Biochemist: The target is a phasin family protein from Hufsiella arboris: MAILNVSDLLNTMLGAAKESAAEKWPVMKDLATLSFKNISQNLVQIELMKLKGTITEEQSKLLIEMQKNAFKMMLLAQETVGLLIVEHTLNAALDAVRAVVNTAVGWTII

The starting design is a 66-residue minibinder: ESLESLSPEDLEEIFKNFIEEGIVAYKKYGKEAWKKFVELIEKDLGIEDEKFKELIKKAEEELFSQ

Folding the sequences together gives this model.
Amino acid sequence: MAILNVSDLLNTMLGAAKESAAEKWPVMKDLATLSFKNISQNLVQIELMKLKGTITEEQSKLLIEMQKNAFKMMLLAQETVGLLIVEHTLNAALDAVRAVVNTAVGWTII
Amino acid sequence: ESLESLSPEDLEEIFKNFIEEGIVAYKKYGKEAWKKFVELIEKDLGIEDEKFKELIKKAEEELFSQ
Repeated sequence: MAILNVSDLLNTMLGAAKESAAEKWPVMKDLATLSFKNISQNLVQIELMKLKGTITEEQSKLLIEMQKNAFKMMLLAQETVGLLIVEHTLNAALDAVRAVVNTAVGWTII
Repeated sequence: ESLESLSPEDLEEIFKNFIEEGIVAYKKYGKEAWKKFVELIEKDLGIEDEKFKELIKKAEEELFSQ
């Protein structure tokens, strides 16, 4: 079983994202929550694949880049916020879980 | 780096997570958002992967049958 927990990752990311997005959070909340849930699920999956020995560090980083791009696409498609706020919000969320994720996986993937 | 060396089971799980996000984009913003989402994943992965195409086709059948 993976050490990472989807709900714990999601709630931690949401807290940091809300603080970073400030007055824009209400218009970002629903899509950001969806995307952060999917990011959380994929982080747990990366840990599981690492434990099985079926994924490399480089593949893990590729999946993380895909998730970051998907987040940006989703939030920008809403046309309510610009790229700078979207990137700052994503980075705040990832910063909030960076230590627990990288420690659990054993690689610096975020 | 290519994801194609992952097992079929691992690839399916990863693609399902992405597909679920795309389905919500379609329901909220319509077919053009879905197309952009699929395009983003194919472009970033460089994937000609049959499993991904199968999952996309299945998702489209579900979306368009409602």

How does it sit?

Structural biologist: Two helices and an N-terminal loop lie against a mostly helical target surface. Binder Leu3, Ile14 and Phe18 cover a largely nonpolar stretch around target Leu63 and Met66, while binder Phe37 and Leu40 meet target Met73. Binder Asp10, Asn17 and Glu21 supply polar links. Every structure and every effect on binding here comes from computation, not experiment.

Biochemist: Hypothetically, would I14W with Y29F make binding worse or better?

Structural biologist: Neither, by prediction, so the parent, our best design so far, stays. Binder Trp14 keeps target Leu63 but trades Gln45 and Met49 for Asn42 and Met66. Binder Phe29 loses tyrosine's hydrogen bond to target Gln78 and picks up Ala77. The swaps could be individually neutral or could cancel.

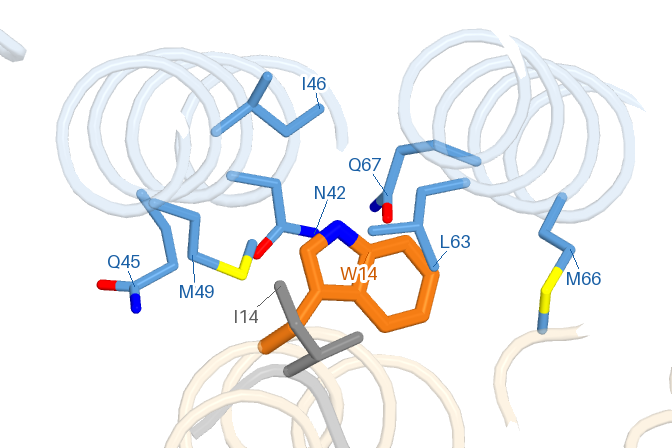
I14W near target Asn42, Met49, Leu63 and Met66, with the old side chain gray, the new one orange and target residues blue. Only one of the repeated predictions is pictured each time, with dashes for its possible hydrogen bonds; the text follows the consensus of the predictions, so the two can differ.

Biochemist: Would L3Y with F37V be a gain or a loss?

Structural biologist: A predicted loss. Binder Leu3 lies against target Gln59, Leu62 and Leu63, and binder Phe37 against target Met73. The variant cannot be placed reliably, so I can only suggest that tyrosine is too bulky or valine too short.

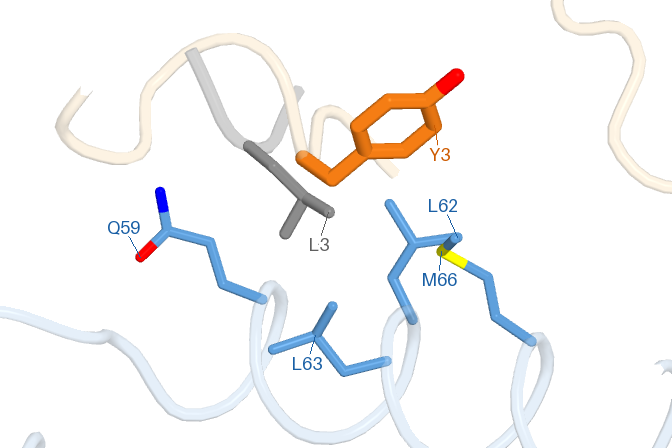
L3Y with target Gln59, Leu62, Leu63 and Met66.

Biochemist: Is the L3Q and L40H variant an improvement over the parent?

Structural biologist: No, it's a predicted step backward, with an uncertain binding position. Both leucines cover nonpolar surface, binder Leu40 at target Ala70 and Met73. Polar replacements are probably costlier to bury, though either swap could be responsible.

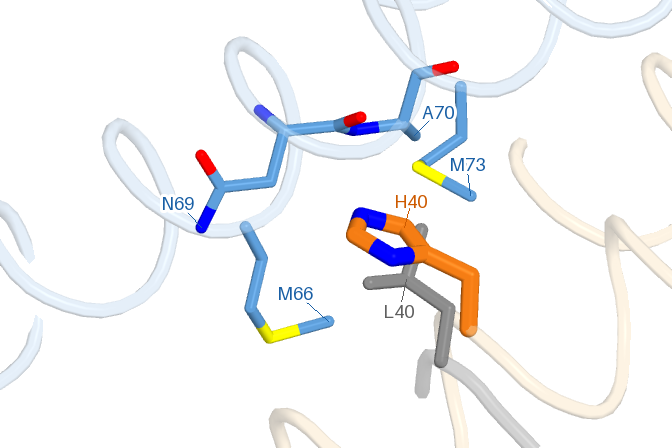
L40H with target Met66, Asn69, Ala70 and Met73.

Biochemist: Is binding better after D44T, or not?

Structural biologist: Not better; it's predicted to be about unchanged. Binder Asp44 hydrogen-bonds to target Asn69, whereas threonine rests against target Met66. A small nonpolar contact may make up for the lost bond.

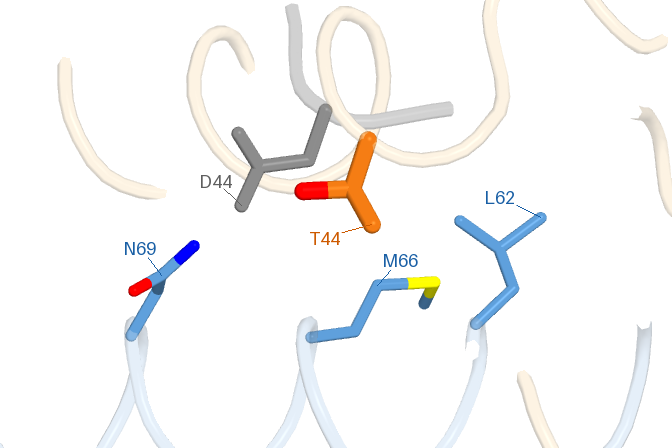
D44T with target Leu62, Met66 and Asn69.

Biochemist: Does E1P with S5I make it bind better?

Structural biologist: No, it's expected to bind worse. Proline removes binder Glu1's like charge near target Glu58, but isoleucine cannot reproduce binder Ser5's side-chain hydrogen bond to target Gln59. The modelled arrangement is too uncertain to show what goes amiss.

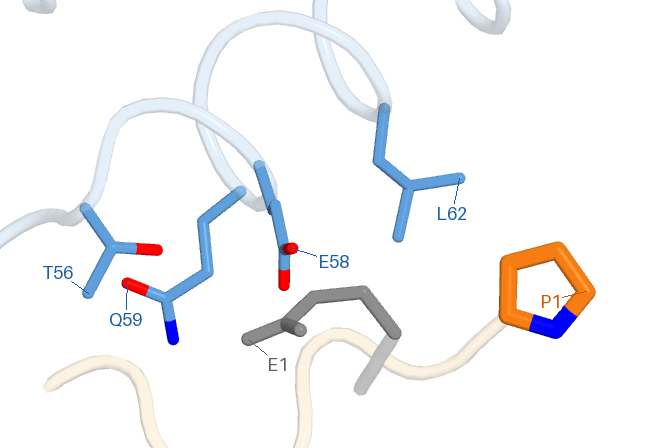
E1P with target Thr56, Glu58, Gln59 and Leu62.

Biochemist: Would Y29F with E39S make binding worse or better?

Structural biologist: Better, by prediction, and this becomes the parent. Binder Phe29 again gives up the hydrogen bond, sitting among target Leu31, Ala77 and Gln78, while binder Phe37 gains target Ala70 and Met74. Position 39 has no lasting target contact before or after. Closer nonpolar packing may help, but neither swap can take the credit alone.

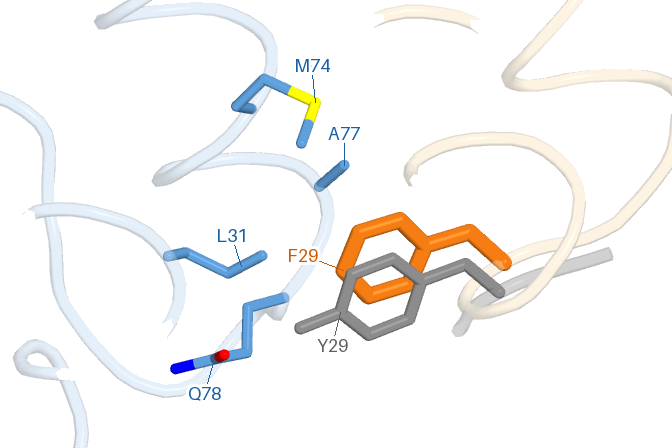
Y29F with target Leu31, Met74, Ala77 and Gln78.

Biochemist: Would D44E be a gain or a loss?

Structural biologist: A loss in predicted binding. In this parent binder Asp44 touches target Met66, as does glutamate, while binder Phe37 loses target Met74. Since threonine was tolerated earlier, the longer charged chain may be the trouble.

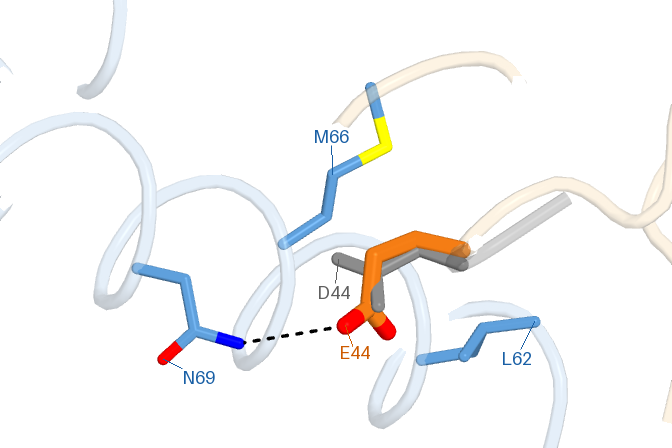
D44E with target Leu62, Met66 and Asn69.

Biochemist: Is E20Q with K28F an improvement?

Structural biologist: No, a computed step backward. Binder position 20 stays off the interface, and Phe28 meets target Leu31 just as lysine did. Binder Glu13 slips off target Gln45. The ring finds no new partner, but the contacts don't really explain the decline.

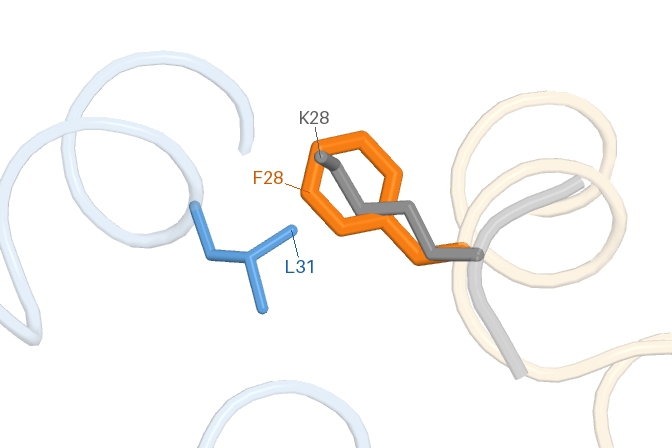
K28F with target Leu31.

Biochemist: Is binding better after N17E with F29Y, or not?

Structural biologist: Not better. It's predicted to be far worse, with no dependable placement. Binder Asn17 touches target Gln41 and hydrogen-bonds to Asn42, with a backbone-mediated bond to Asn38. Glutamate is longer, charged and lacks a side-chain donor. I suspect that swap, since the starting design accommodates Tyr29, but the pair leaves it unproven.

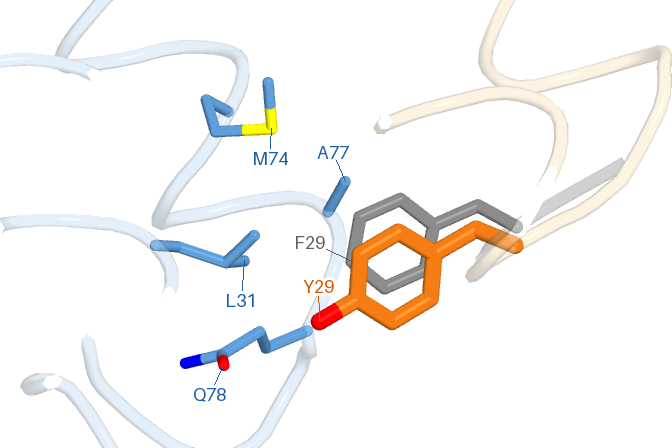
F29Y with target Leu31, Met74, Ala77 and Gln78.

Biochemist: Does F29V with F37Y improve binding?

Structural biologist: No, modelled binding is worse. Binder Val29 keeps only target Gln78, losing Leu31 and Ala77. Binder Tyr37 keeps target Met74 but loses Ala70 and Met73. Valine probably lacks the reach, and the added hydroxyl may suit a nonpolar patch poorly.

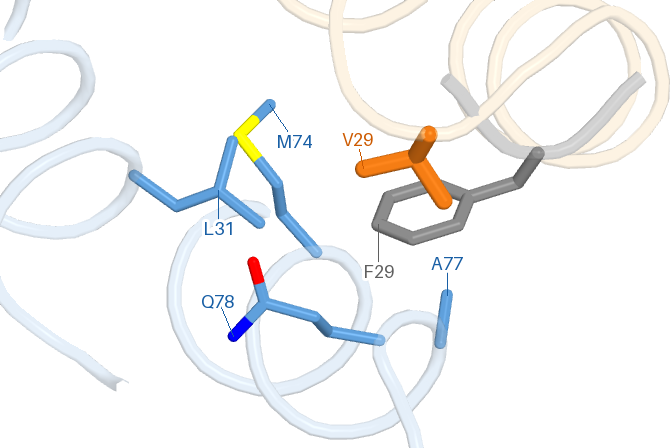
F29V with target Leu31, Met74, Ala77 and Gln78.

Biochemist: Would F18E with V24I make binding worse or better?

Structural biologist: Far worse, by prediction, and the complex is poorly defined. Binder Phe18 lies against target Met66 and Gln67, and binder Val24 against target Leu34 and Met74. Burying a charge in place of the ring seems the likelier problem, though isoleucine could also crowd its site.

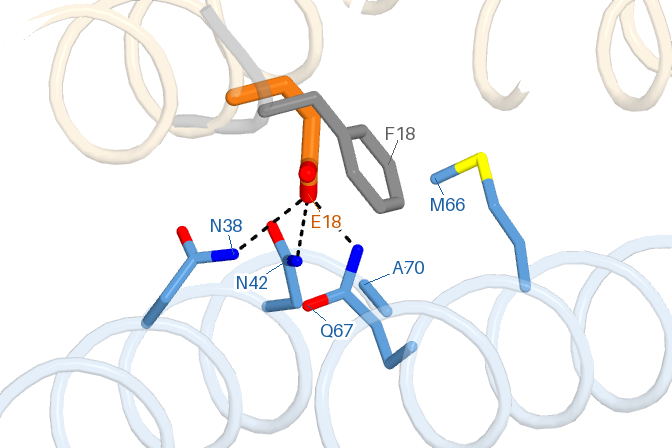
F18E with target Asn38, Asn42, Met66, Gln67 and Ala70.

Biochemist: Would E13K be a gain or a loss?

Structural biologist: Neither one, in the predictions. Glutamate and lysine both lean on target Gln45, which is uncharged, so the sign of the charge seems unimportant. Binder Phe37 loses target Met74 at no evident cost.

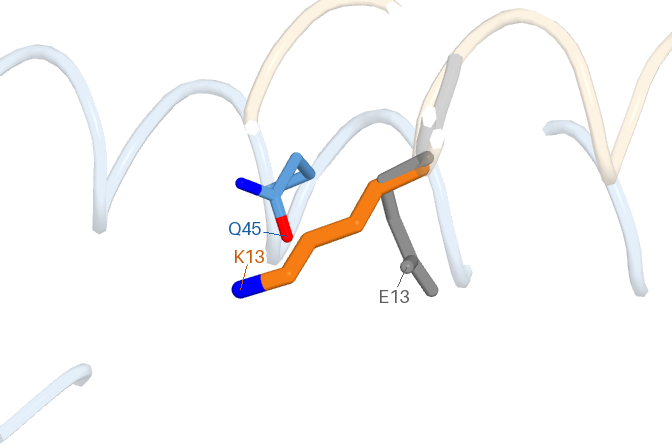
E13K with target Gln45.

Biochemist: Is E1R with A33L an improvement over the parent?

Structural biologist: No, it's a predicted setback. Binder Arg1, like glutamate here, only grazes target Glu58 and Leu62. Binder Leu33 reaches target Met73 and Ala77, where alanine just brushed Met73. Meanwhile binder Lys28 leaves target Leu31 for a salt bridge with target Asp30. The added bulk may disturb its neighbors, but the cause is unclear.

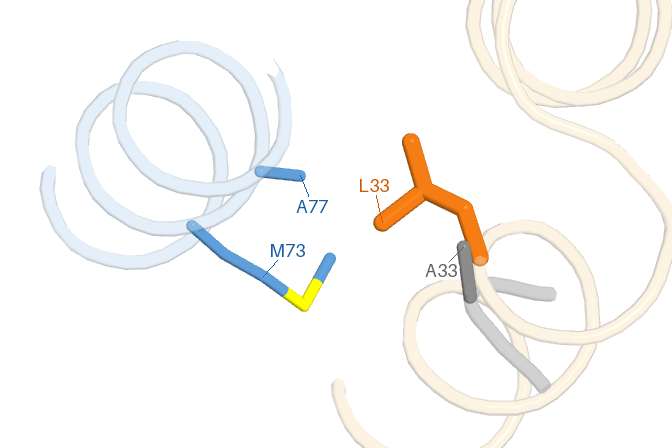
A33L with target Met73 and Ala77.

Biochemist: Is binding better after F18H, or not?

Structural biologist: It's computed to be worse. Binder His18 keeps target Met66 and adds a hydrogen bond to Gln67, while binder Phe37 loses target Ala70. This lone swap suggests that the larger, nonpolar ring is worth more than that bond.

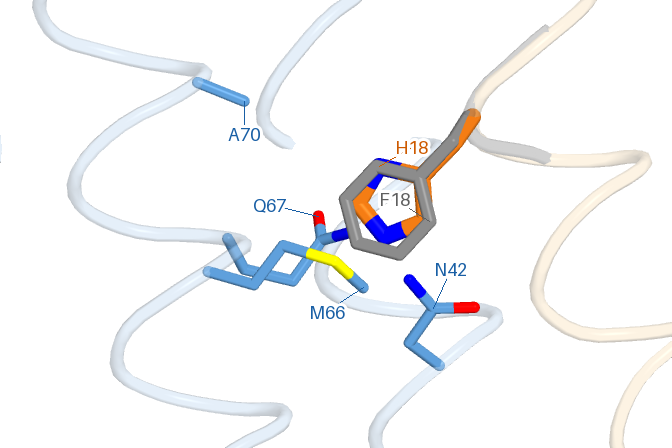
F18H with target Asn42, Met66, Gln67 and Ala70.

Biochemist: Does E1Q with E21L make it bind better?

Structural biologist: Yes, predicted binding goes up, and both swaps carry forward. Binder Glu21 hydrogen-bonds to target Ser35 and Asn38; leucine gives those bonds up and nestles against Asn38 and Met74. Binder Gln1 only skims the target. Removing a charge beside the methionine plausibly helps, though the swaps aren't separated.

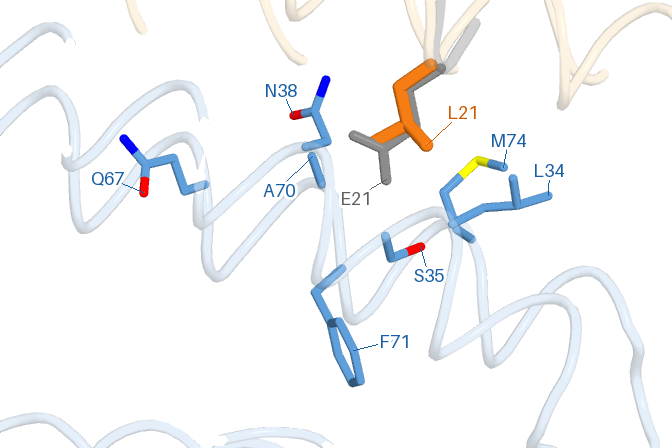
E21L with target Leu34, Ser35, Asn38 and Met74.

Biochemist: On this new parent, would E13K make binding worse or better?

Structural biologist: Neither, by prediction, so Glu13 stays. Lysine again keeps target Gln45, and binder Leu40 loses target Met73. The position appears to tolerate either charge in both backgrounds.

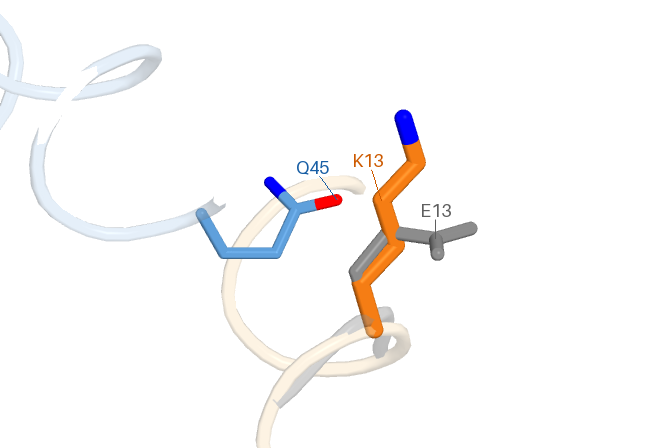
E13K with target Gln45.

Biochemist: Would L45S be a gain or a loss?

Structural biologist: A large predicted gain, making this the parent. Binder Ser45 touches target Met66, as leucine did, and binder Phe37 recovers target Met74. That contact has come and gone without consistently tracking the outcomes, so it hardly explains the gain. Perhaps a smaller side chain lets the helix settle better.

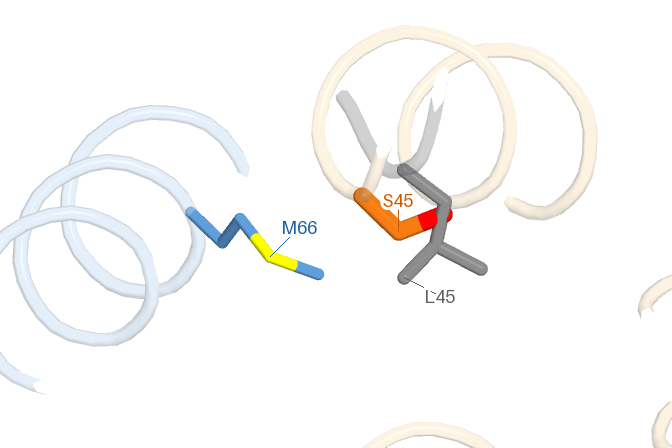
L45S with target Met66.

Biochemist: Is S45T an improvement?

Structural biologist: No, it's a big step backward in predicted binding. Binder Thr45 still touches target Met66, but binder Phe37 loses target Met74 and binder Gln1 leaves target Glu58. Threonine keeps the hydroxyl and adds only a methyl. With leucine also trailing serine, I infer little tolerance for bulk or branching.

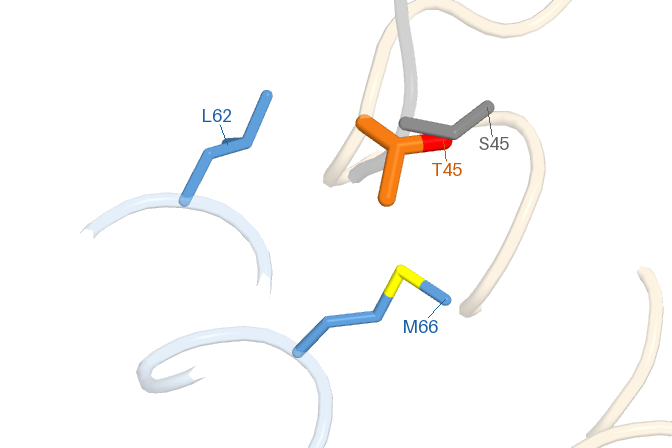
S45T with target Leu62 and Met66.

Biochemist: Is binding better after F18L with L21Y, or not?

Structural biologist: It's expected to be far worse. Binder Leu18 loses target Gln67 and only brushes Met66. Binder Tyr21 adds a hydrogen bond to target Ser35 and reaches Ala70, while binder Phe37 loses both Ala70 and Met74. Leucine may underfill its site, and tyrosine may displace Phe37.

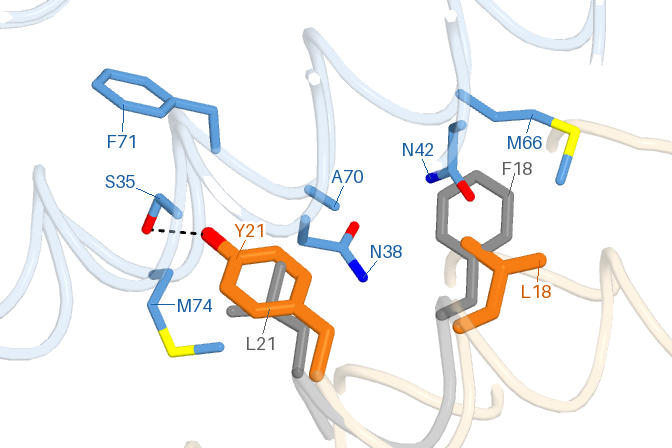
L21Y and F18L with target Ser35, Asn38, Met66, Ala70 and Met74.

Biochemist: Which design comes out best overall?

Structural biologist: The one carrying E1Q, E21L, Y29F, E39S and L45S, with a confidently modelled interface and far better predicted binding than the start. Its sequence is: QSLESLSPEDLEEIFKNFIELGIVAYKKFGKEAWKKFVSLIEKDSGIEDEKFKELIKKAEEELFSQ

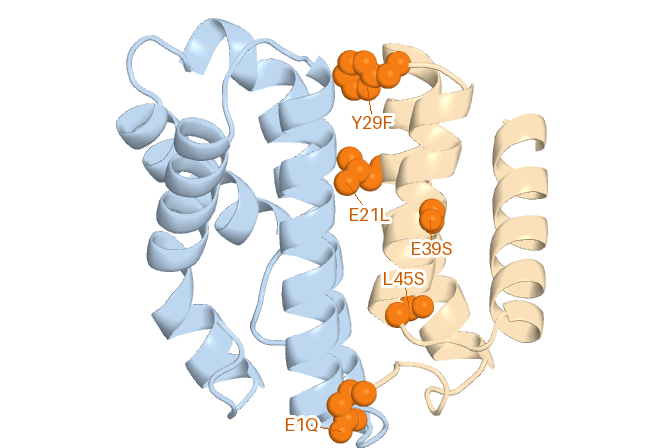
The final complex, with the target pale blue, the binder pale orange and side chains that differ from the start as orange spheres.

Biochemist: So what does this target want from a binder?

Structural biologist: The predictions favor nonpolar cover for its methionine-rich face. That means binder Phe18 at target Met66, Phe37 at target Ala70, Met73 and Met74, Leu21 beside target Met74, and Phe29 between target Leu31 and Ala77. Binder Leu3 and Leu40 extend that cover. Around it, the best design keeps polar links from binder Ser5 to target Gln59, Asp10 to target Lys52 and Thr54, and Asn17 to target Asn42.

The clearest preferences, from single swaps, are for a small serine at binder position 45, phenylalanine over histidine at 18, and a short side chain at 44, while position 13 accepts either charge. The rest lean on paired swaps or modelled contacts alone. The predictions argue against bulk at 45, shrinking the phenylalanines, putting polar groups into the nonpolar patches, and assuming that an extra hydrogen bond pays for lost packing.